A minibinder against a dinitrogenase iron-molybdenum cofactor biosynthesis domain-containing protein

The starting design is a helical binder of 94 residues, set against a dinitrogenase iron-molybdenum cofactor biosynthesis domain-containing protein, or possibly one domain of it. All structures and binding effects described here are computed, and none is measured.

Target sequence: MRMAIASEGKDSNSDISSAAARAPYFLIYEDKKLVETMKNPFAIGGGGAGWSVAHIMAKNKVDLFIAGKLGENLESALNGKNIAFREENGKKVSDILEEL

Starting design: MSPPDLADFVLASMVDLTEEESLRIALERIRKFSLKQLKAVYRIVNADPDAYLKAFVATAKSEEEKKKIRKNFKRNAKVVRKELKKEIKKKKAQ

Structure prediction before any mutation:
């Protein structure tokens, strides 16, 4: 099971990001082990990013996407690629790993 | 969806390596856009396509994947741009 967590920083001590598709980083976990720290190329810039980020998640075979907030466009895009999602506000990445 | 979100959908379909029908679906959806949406999307898609391509290339895991992303984008951008212009012309005539 591959999980991507929108993160304000590069490691599990980081806050889960509420910027979602504009988060600075996506931390990709396989069975609770970090396999990639991805710098989000869509974190900066104008326009929409939800469909682009959903595409990146599908390309990386992500099964579950976690962020502090999700917008309707990102939710729709993730649904279109059969990627599950959860909102986890006010938590660190490590908190989510312990709960799963 | 807002014009920036529609443009994002269209641009992502140009580089999609995971769905062979993504371009065809995008073209079908473009044909349903209003004239206002078409004009706004056309402007956004053409404003800085190289920056968008650079962002997707940055996510690639290999040089082979980078080449595929660039090739798909170059080919599909021509097709999408042509469809947008065609639909704009068609809806102006209505």
């Amino acid at each position: 099971m591959r999980m991507a967590i929108a993160s304000e920083g590069k490691d599990s001590n980081s806050d889960i990001s509420s910027a979602a598709a504009r988060a600075p980083y996506f931390l990709i976990y396989e069975d609770k082990k970090l396999v990639e720290t991805m710098k989000n190329p869509f974190a900066i810039g104008g326009g929409g990013a939800g469909w682009s980020v959903a595409h990146i998640m599908a390309k990386n075979k992500v099964d579950l996407f976690i962020a502090g907030k999700l917008g309707e466009n990102l939710e729709s895009a993730l649904n279109g690629k059969n990627i599950a999602f959860r909102e986890e506000n006010g938590k660190k990445v490590s908190d989510i790993l312990e709960e799963l | 969806m807002s014009p920036p979100d529609l443009a994002d959908f269209v641009l992502a379909s140009m580089v999609d390596l995971t769905e062979e029908e993504s371009l065809r679906i995008a073209l079908e959806r473009i044909r349903k856009f209003s004239l206002k949406q078409l004009k706004a999307v056309y402007r956004i898609v053409n404003a800085d396509p190289d920056a968008y391509l650079k962002a997707f290339v940055a996510t690639a895991k290999s040089e082979e994947e980078k080449k595929k992303i660039r090739k798909n984008f170059k080919r599909n951008a021509k097709v999408v741009r042509k469809e947008l212009k065609k639909e704009i012309k068609k809806k102006k005539a209505q």

The binder's first helix meets the target where a glycine-rich loop runs into a helix. There binder D8 hydrogen-bonds to the backbone from A49 through S52, while binder F9 and A12 rest against target W51. The binder's third helix covers target P41, F42 and the helical face bearing S52, H55 and I56. Salt bridges line the rim.

The first variant is D16N+L17I, in the loop after the binder's first helix. D16 lies against target H55 and pairs with K81, while L17 only grazes H55. Once these edits are made, the predicted interaction is severely undermined, and no reliable binding pose emerges. Asparagine removes a charge and isoleucine branches close to the backbone, but their effects cannot be separated.

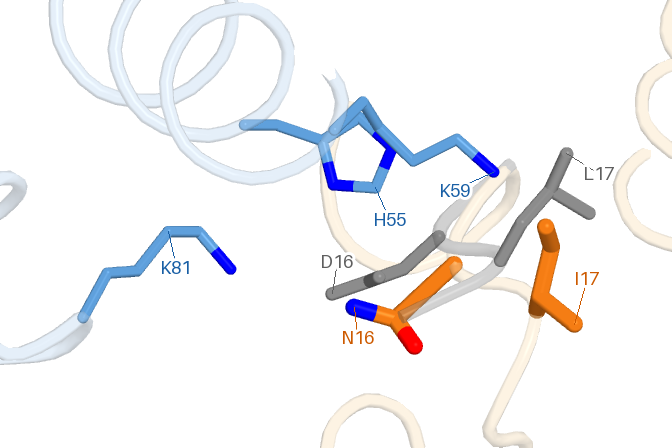
D16N+L17I near target H55, K59 and K81, with old side chains in gray, new ones in orange and target residues in blue. Each close-up shows one of several predicted models, with close polar atoms joined by dashes; the text follows the consensus of the predictions, so the two can differ.

In E19A+E65K, the binder's E19 is a loop residue that brushes target K81, and E65, on the fourth helix, forms a salt bridge with target K59. Under these edits, predicted binding is far worse, and the binder cannot be placed with confidence. Setting one lysine opposite another plausibly turns attraction into repulsion, though E19A may contribute.

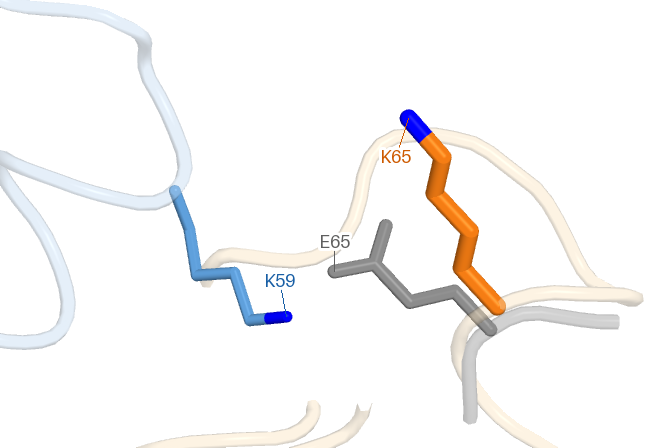
E65K beside target K59.

D5L changes a first-helix aspartate that touches target N73 and hydrogen-bonds to it. The computed verdict is that it destabilizes binding. Leucine still touches N73 but cannot hydrogen-bond through its side chain, which suggests that contact alone is not enough here.

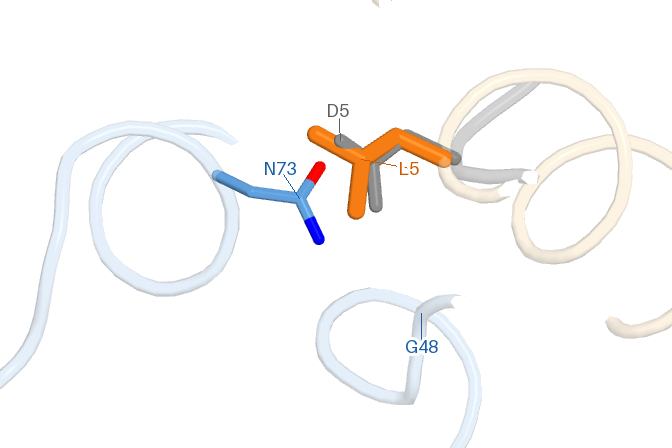
D5L with target G48 and N73.

D8F+Y52N+F56L+K61H spans the interface. Besides its backbone bonds, binder D8 bonds to target S52. Binder Y52 and F56, on the third helix, both lean on target F42, with Y52 also bonding to S52 and F56 reaching S52 and H55. Binder K61, in a loop, pairs with target E36 and bonds to N60. For predicted binding, the combination is very harmful, leaving no dependable pose. Phenylalanine cannot accept the hydrogen bonds that D8 does, a likely cost, but any of the edits could share the blame.

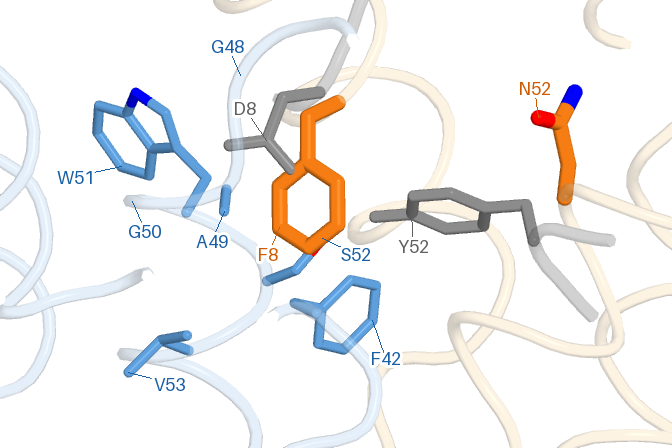
D8F and Y52N, laid onto the earlier design's pose, with target F42 and G48 through V53.

D5E+R29V+Y52E+F56W revisits three of those binder contacts and adds R29, a second-helix residue that skims target W51. With these edits made, the modelled interaction is weakened. E5 keeps touching target N73 without the hydrogen bond, V29 has no lasting contact, and E52 loses the bond to S52 and scarcely reaches F42. W56 adds contact with target I56, while binder T59 leaves P41. The lost hydrogen bonds may outweigh anything the larger ring offers.

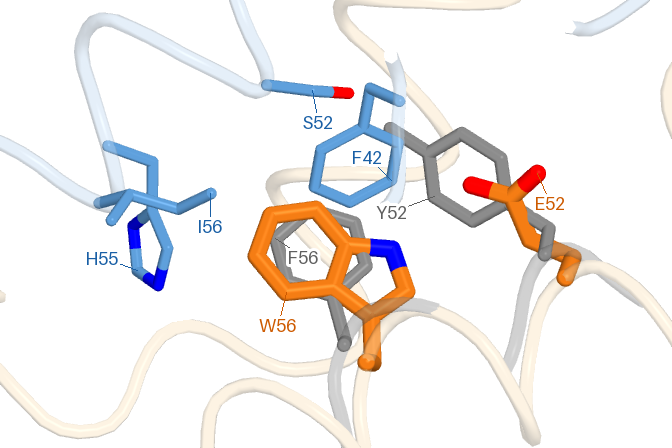
F56W and Y52E with target F42, S52, H55 and I56.

Y52K alone replaces the binder tyrosine that rests on target F42 and bonds to S52. Under this edit, predicted binding is better, and the variant becomes the running best. Lysine keeps both interactions and adds a hydrogen bond to the backbone of target G48. Its long hydrocarbon stem can lie against the ring while its amine reaches a backbone carbonyl, which probably explains the gain.

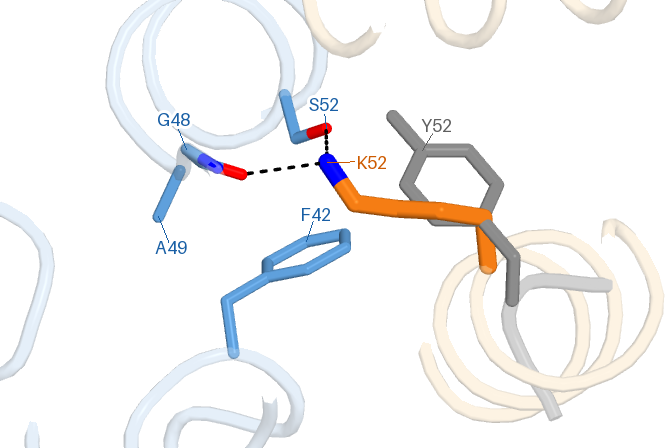
Y52K with target F42, G48, A49 and S52.

L11F+V15A alters the binder's first helix, where L11 has no persistent target contact and V15 now lies against target H55. The pair is predicted to stabilize binding, and both edits are carried forward. F11 remains out of contact and A15 still touches H55, so the contacts do not explain the gain. Binder D16 even loses its salt bridge to target K81, suggesting that this bridge is dispensable.

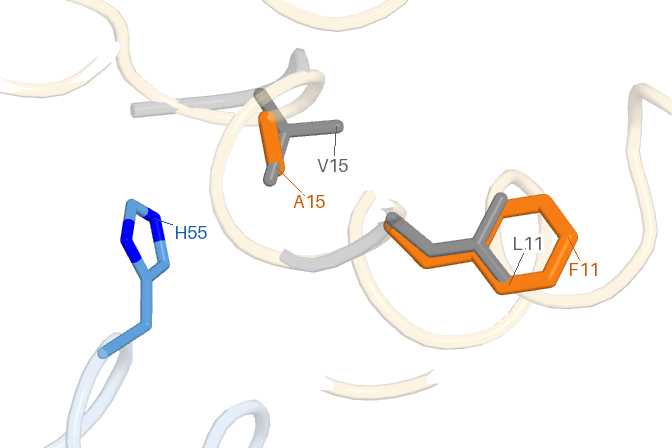
V15A and L11F with target H55.

In M1L+F9Y+F56V+K61R, binder M1 touches target W51 and N73, and F9 also rests on W51. Binder F56 now spans target F42, S52, H55 and I56, while K61 holds E36 and N60. For modelled binding, these edits are highly damaging, and no convincing pose remains. Valine would fill much less of the space that F56 occupies, although that cause is not isolated.

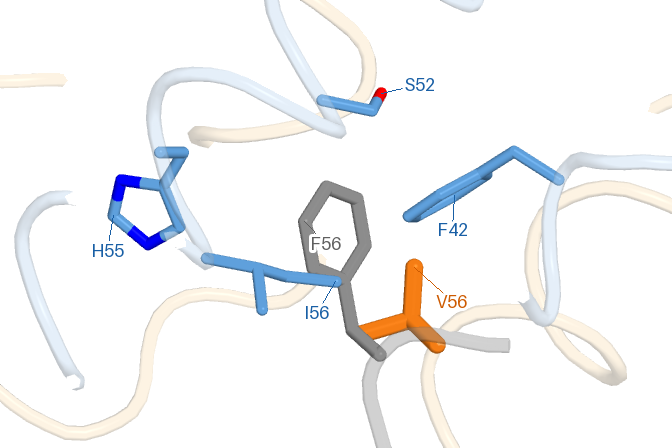
F56V with target F42, S52, H55 and I56.

Q37E+P49L+A55G+I69L involves the binder's third and fourth helices. Q37 and P49 make no regular target contact, A55 sits against target P41 and F42, and I69 grazes target K59. Once these edits are made, the predicted interaction is strengthened, and all four join the running best. G55 only brushes P41 and F42, the other three make no lasting contact, and binder A15 eases away from target H55. Replacing a helical proline might steady the binder, but the contacts offer no explanation.

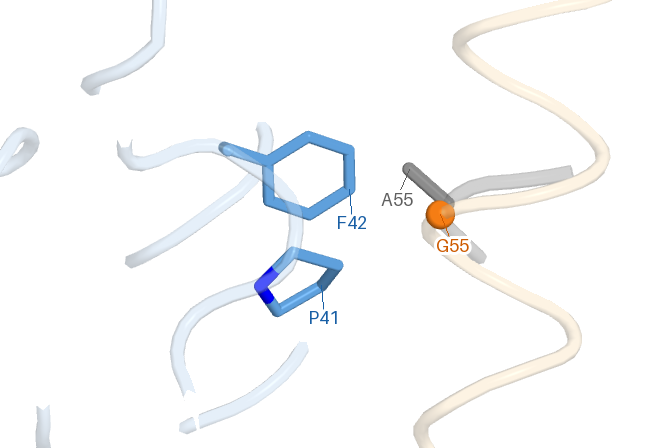
A55G with target P41 and F42.

D8I+A15T changes the binder aspartate bonded to the target's backbone, along with an alanine that now barely reaches target H55. Under this pair, computed binding is much worse, with no trustworthy pose. The first turn of a helix exposes backbone amides that suit a carboxylate. Isoleucine, like the earlier phenylalanine, cannot satisfy them, which makes it the likelier cause.

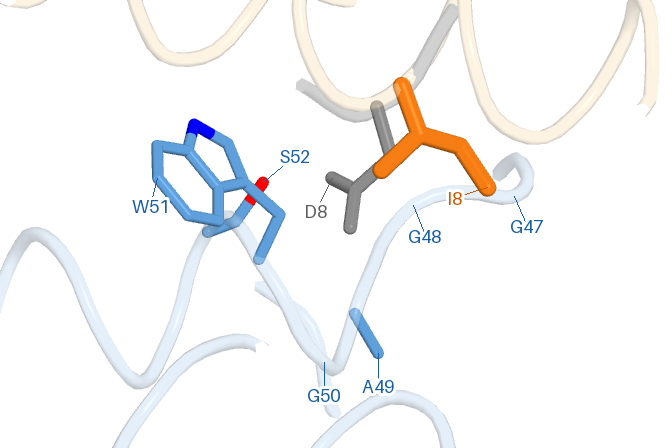
D8I with target G47 through S52.

D48E lengthens a third-helix binder residue that skims target G46 and G47. The predicted verdict is neutral, and the running best keeps D48. Glutamate touches G46 and bonds to its backbone, binder P4 gains a backbone bond to target G48, and binder A15 returns to H55. These extra contacts bring no evident benefit, perhaps because a flexible side chain and loop cost something to hold still.

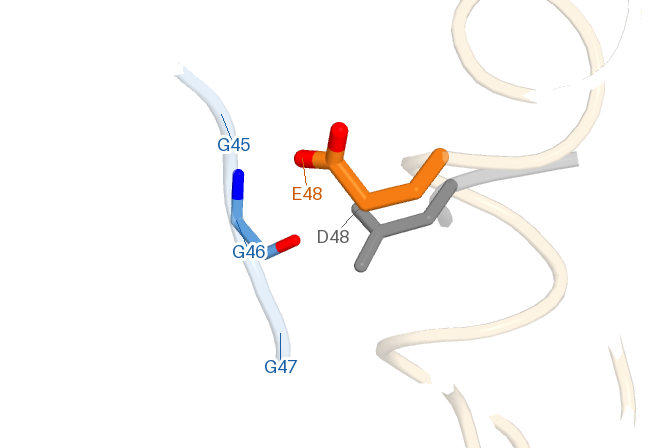
D48E with target G45, G46 and G47.

D48L+E65K changes the same lightly engaged aspartate, together with the binder glutamate paired with target K59. For predicted binding, the pair is very harmful, and no pose is secure. Both variants containing E65K fare similarly, which supports charge repulsion as a cause, though neither tests it alone.

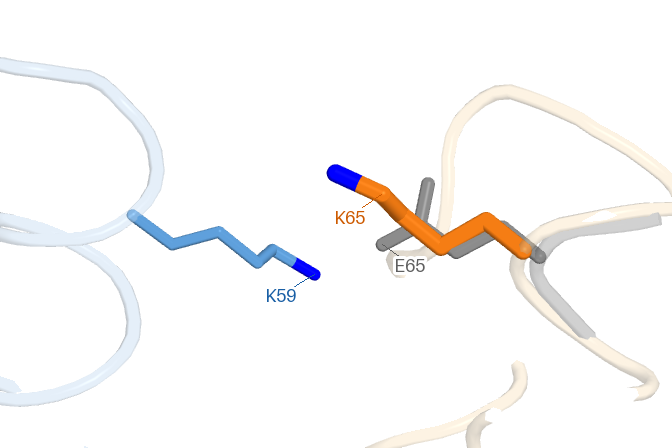
E65K, laid onto the earlier design's pose, with target K59.

In D5W+A58P, binder D5 is bonded to target N73, and A58, on the third helix, just reaches target P41. After these edits, the modelled interaction is badly undermined. The binder adopts a different pose, with W5 against target E36, M38 and K39 and bonded to E36, and P58 against W51. A bulky ring in place of the aspartate, or a proline distorting the helix, could disfavor the original fit.

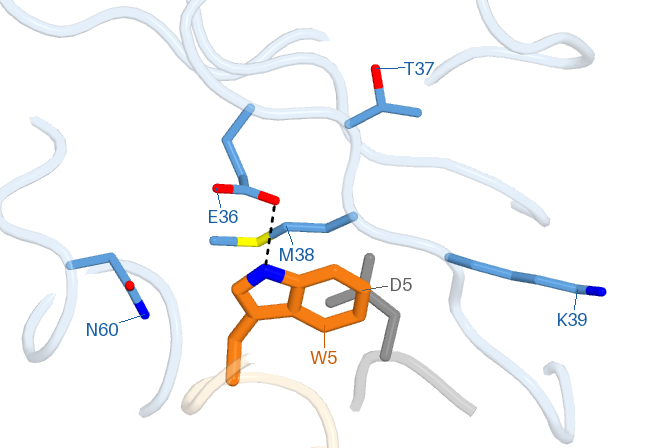
D5W with target E36, T37, M38, K39 and N60, the old binder being laid onto the new pose.

R29V+F56T replaces the binder arginine that skims target W51 and the phenylalanine seated among F42, S52, H55 and I56. Under these edits, predicted binding is far worse, without a reliable pose. R29V also appeared in the variant with F56W, which kept its pose, so the small, polar threonine is the stronger suspect.

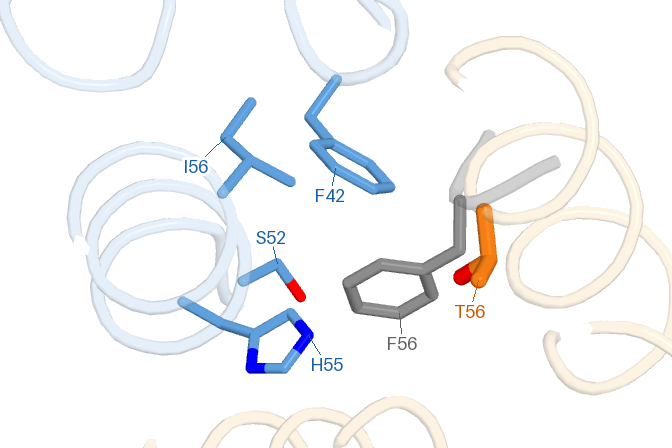
F56T, laid onto the earlier design's pose, with target F42, S52, H55 and I56.

K52M+F56A changes two binder residues that lie on target F42, of which K52 also bonds to G48 and S52. The computed verdict is strongly destabilizing, and the binder finds no settled position. Methionine lacks the amine and alanine lacks the ring, so hydrogen bonding and packing probably both suffer.

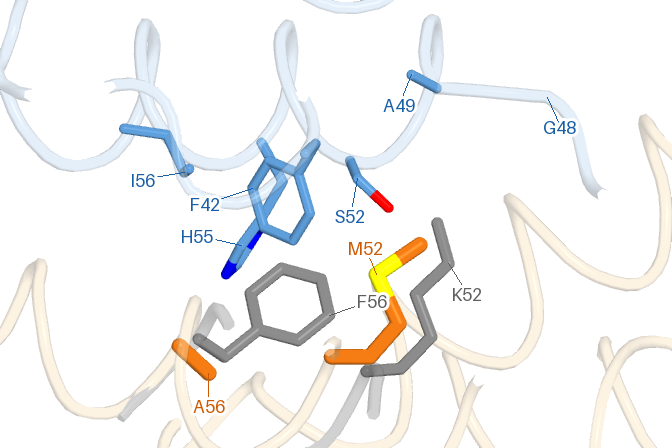
K52M+F56A with target F42, G48, A49, S52, H55 and I56.

K61H alone replaces the binder lysine that pairs with target E36 and bonds to N60. For predicted binding, it makes little difference, and K61 stays. Histidine hydrogen-bonds to E36, while the salt bridge and the N60 bond disappear. This rim position apparently tolerates another hydrogen-bond donor, so K61H is unlikely to explain the earlier result with D8F+Y52N+F56L+K61H.

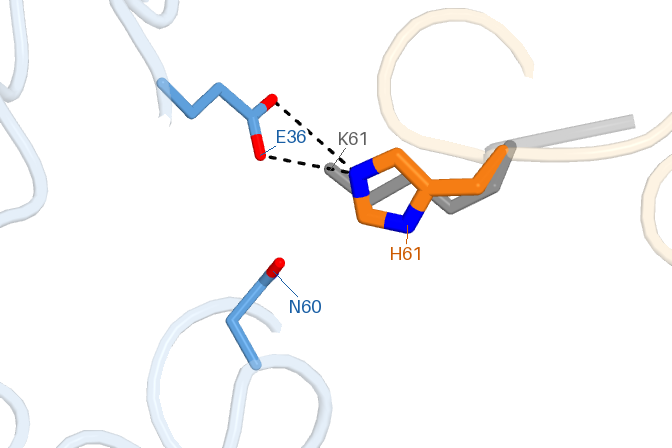
K61H with target E36 and N60.

The best design overall carries L11F+V15A+Q37E+P49L+Y52K+A55G+I69L. It is predicted to bind far better than the start, with a confidently modelled interface.

Final design: MSPPDLADFVFASMADLTEEESLRIALERIRKFSLKELKAVYRIVNADLDAKLKGFVATAKSEEEKKKLRKNFKRNAKVVRKELKKEIKKKKAQ

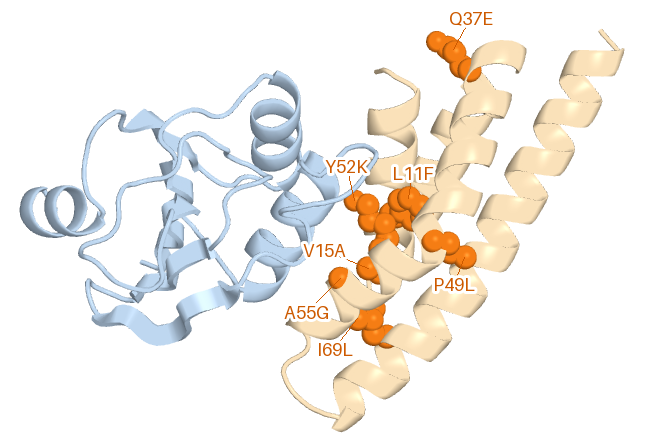
The whole final complex, with the target in pale blue, the binder in pale orange and side chains that differ from the start as orange spheres.

The predictions favor a binder that combines hydrogen bonds to the target's backbone with packing around its aromatic residues. They favor aspartate at binder position 8 for the start of the target's helix, and aspartate at 5 for target N73. Lysine at 52, the only edit shown to help on its own, lies on target F42 while bonding to G48 and S52. Phenylalanine at 56 fills the space among target F42, S52, H55 and I56. The best design also keeps binder F9 and A12 on target W51, and binder T59 and E65 engaged with target K59.

The predictions disfavor nonpolar residues at binder positions 5 and 8, smaller side chains at 56 and a positive charge at 65, although most of that evidence comes from combined edits. They leave room for glutamate at 48 or histidine at 61, and an added contact at the rim does not by itself mean better predicted binding.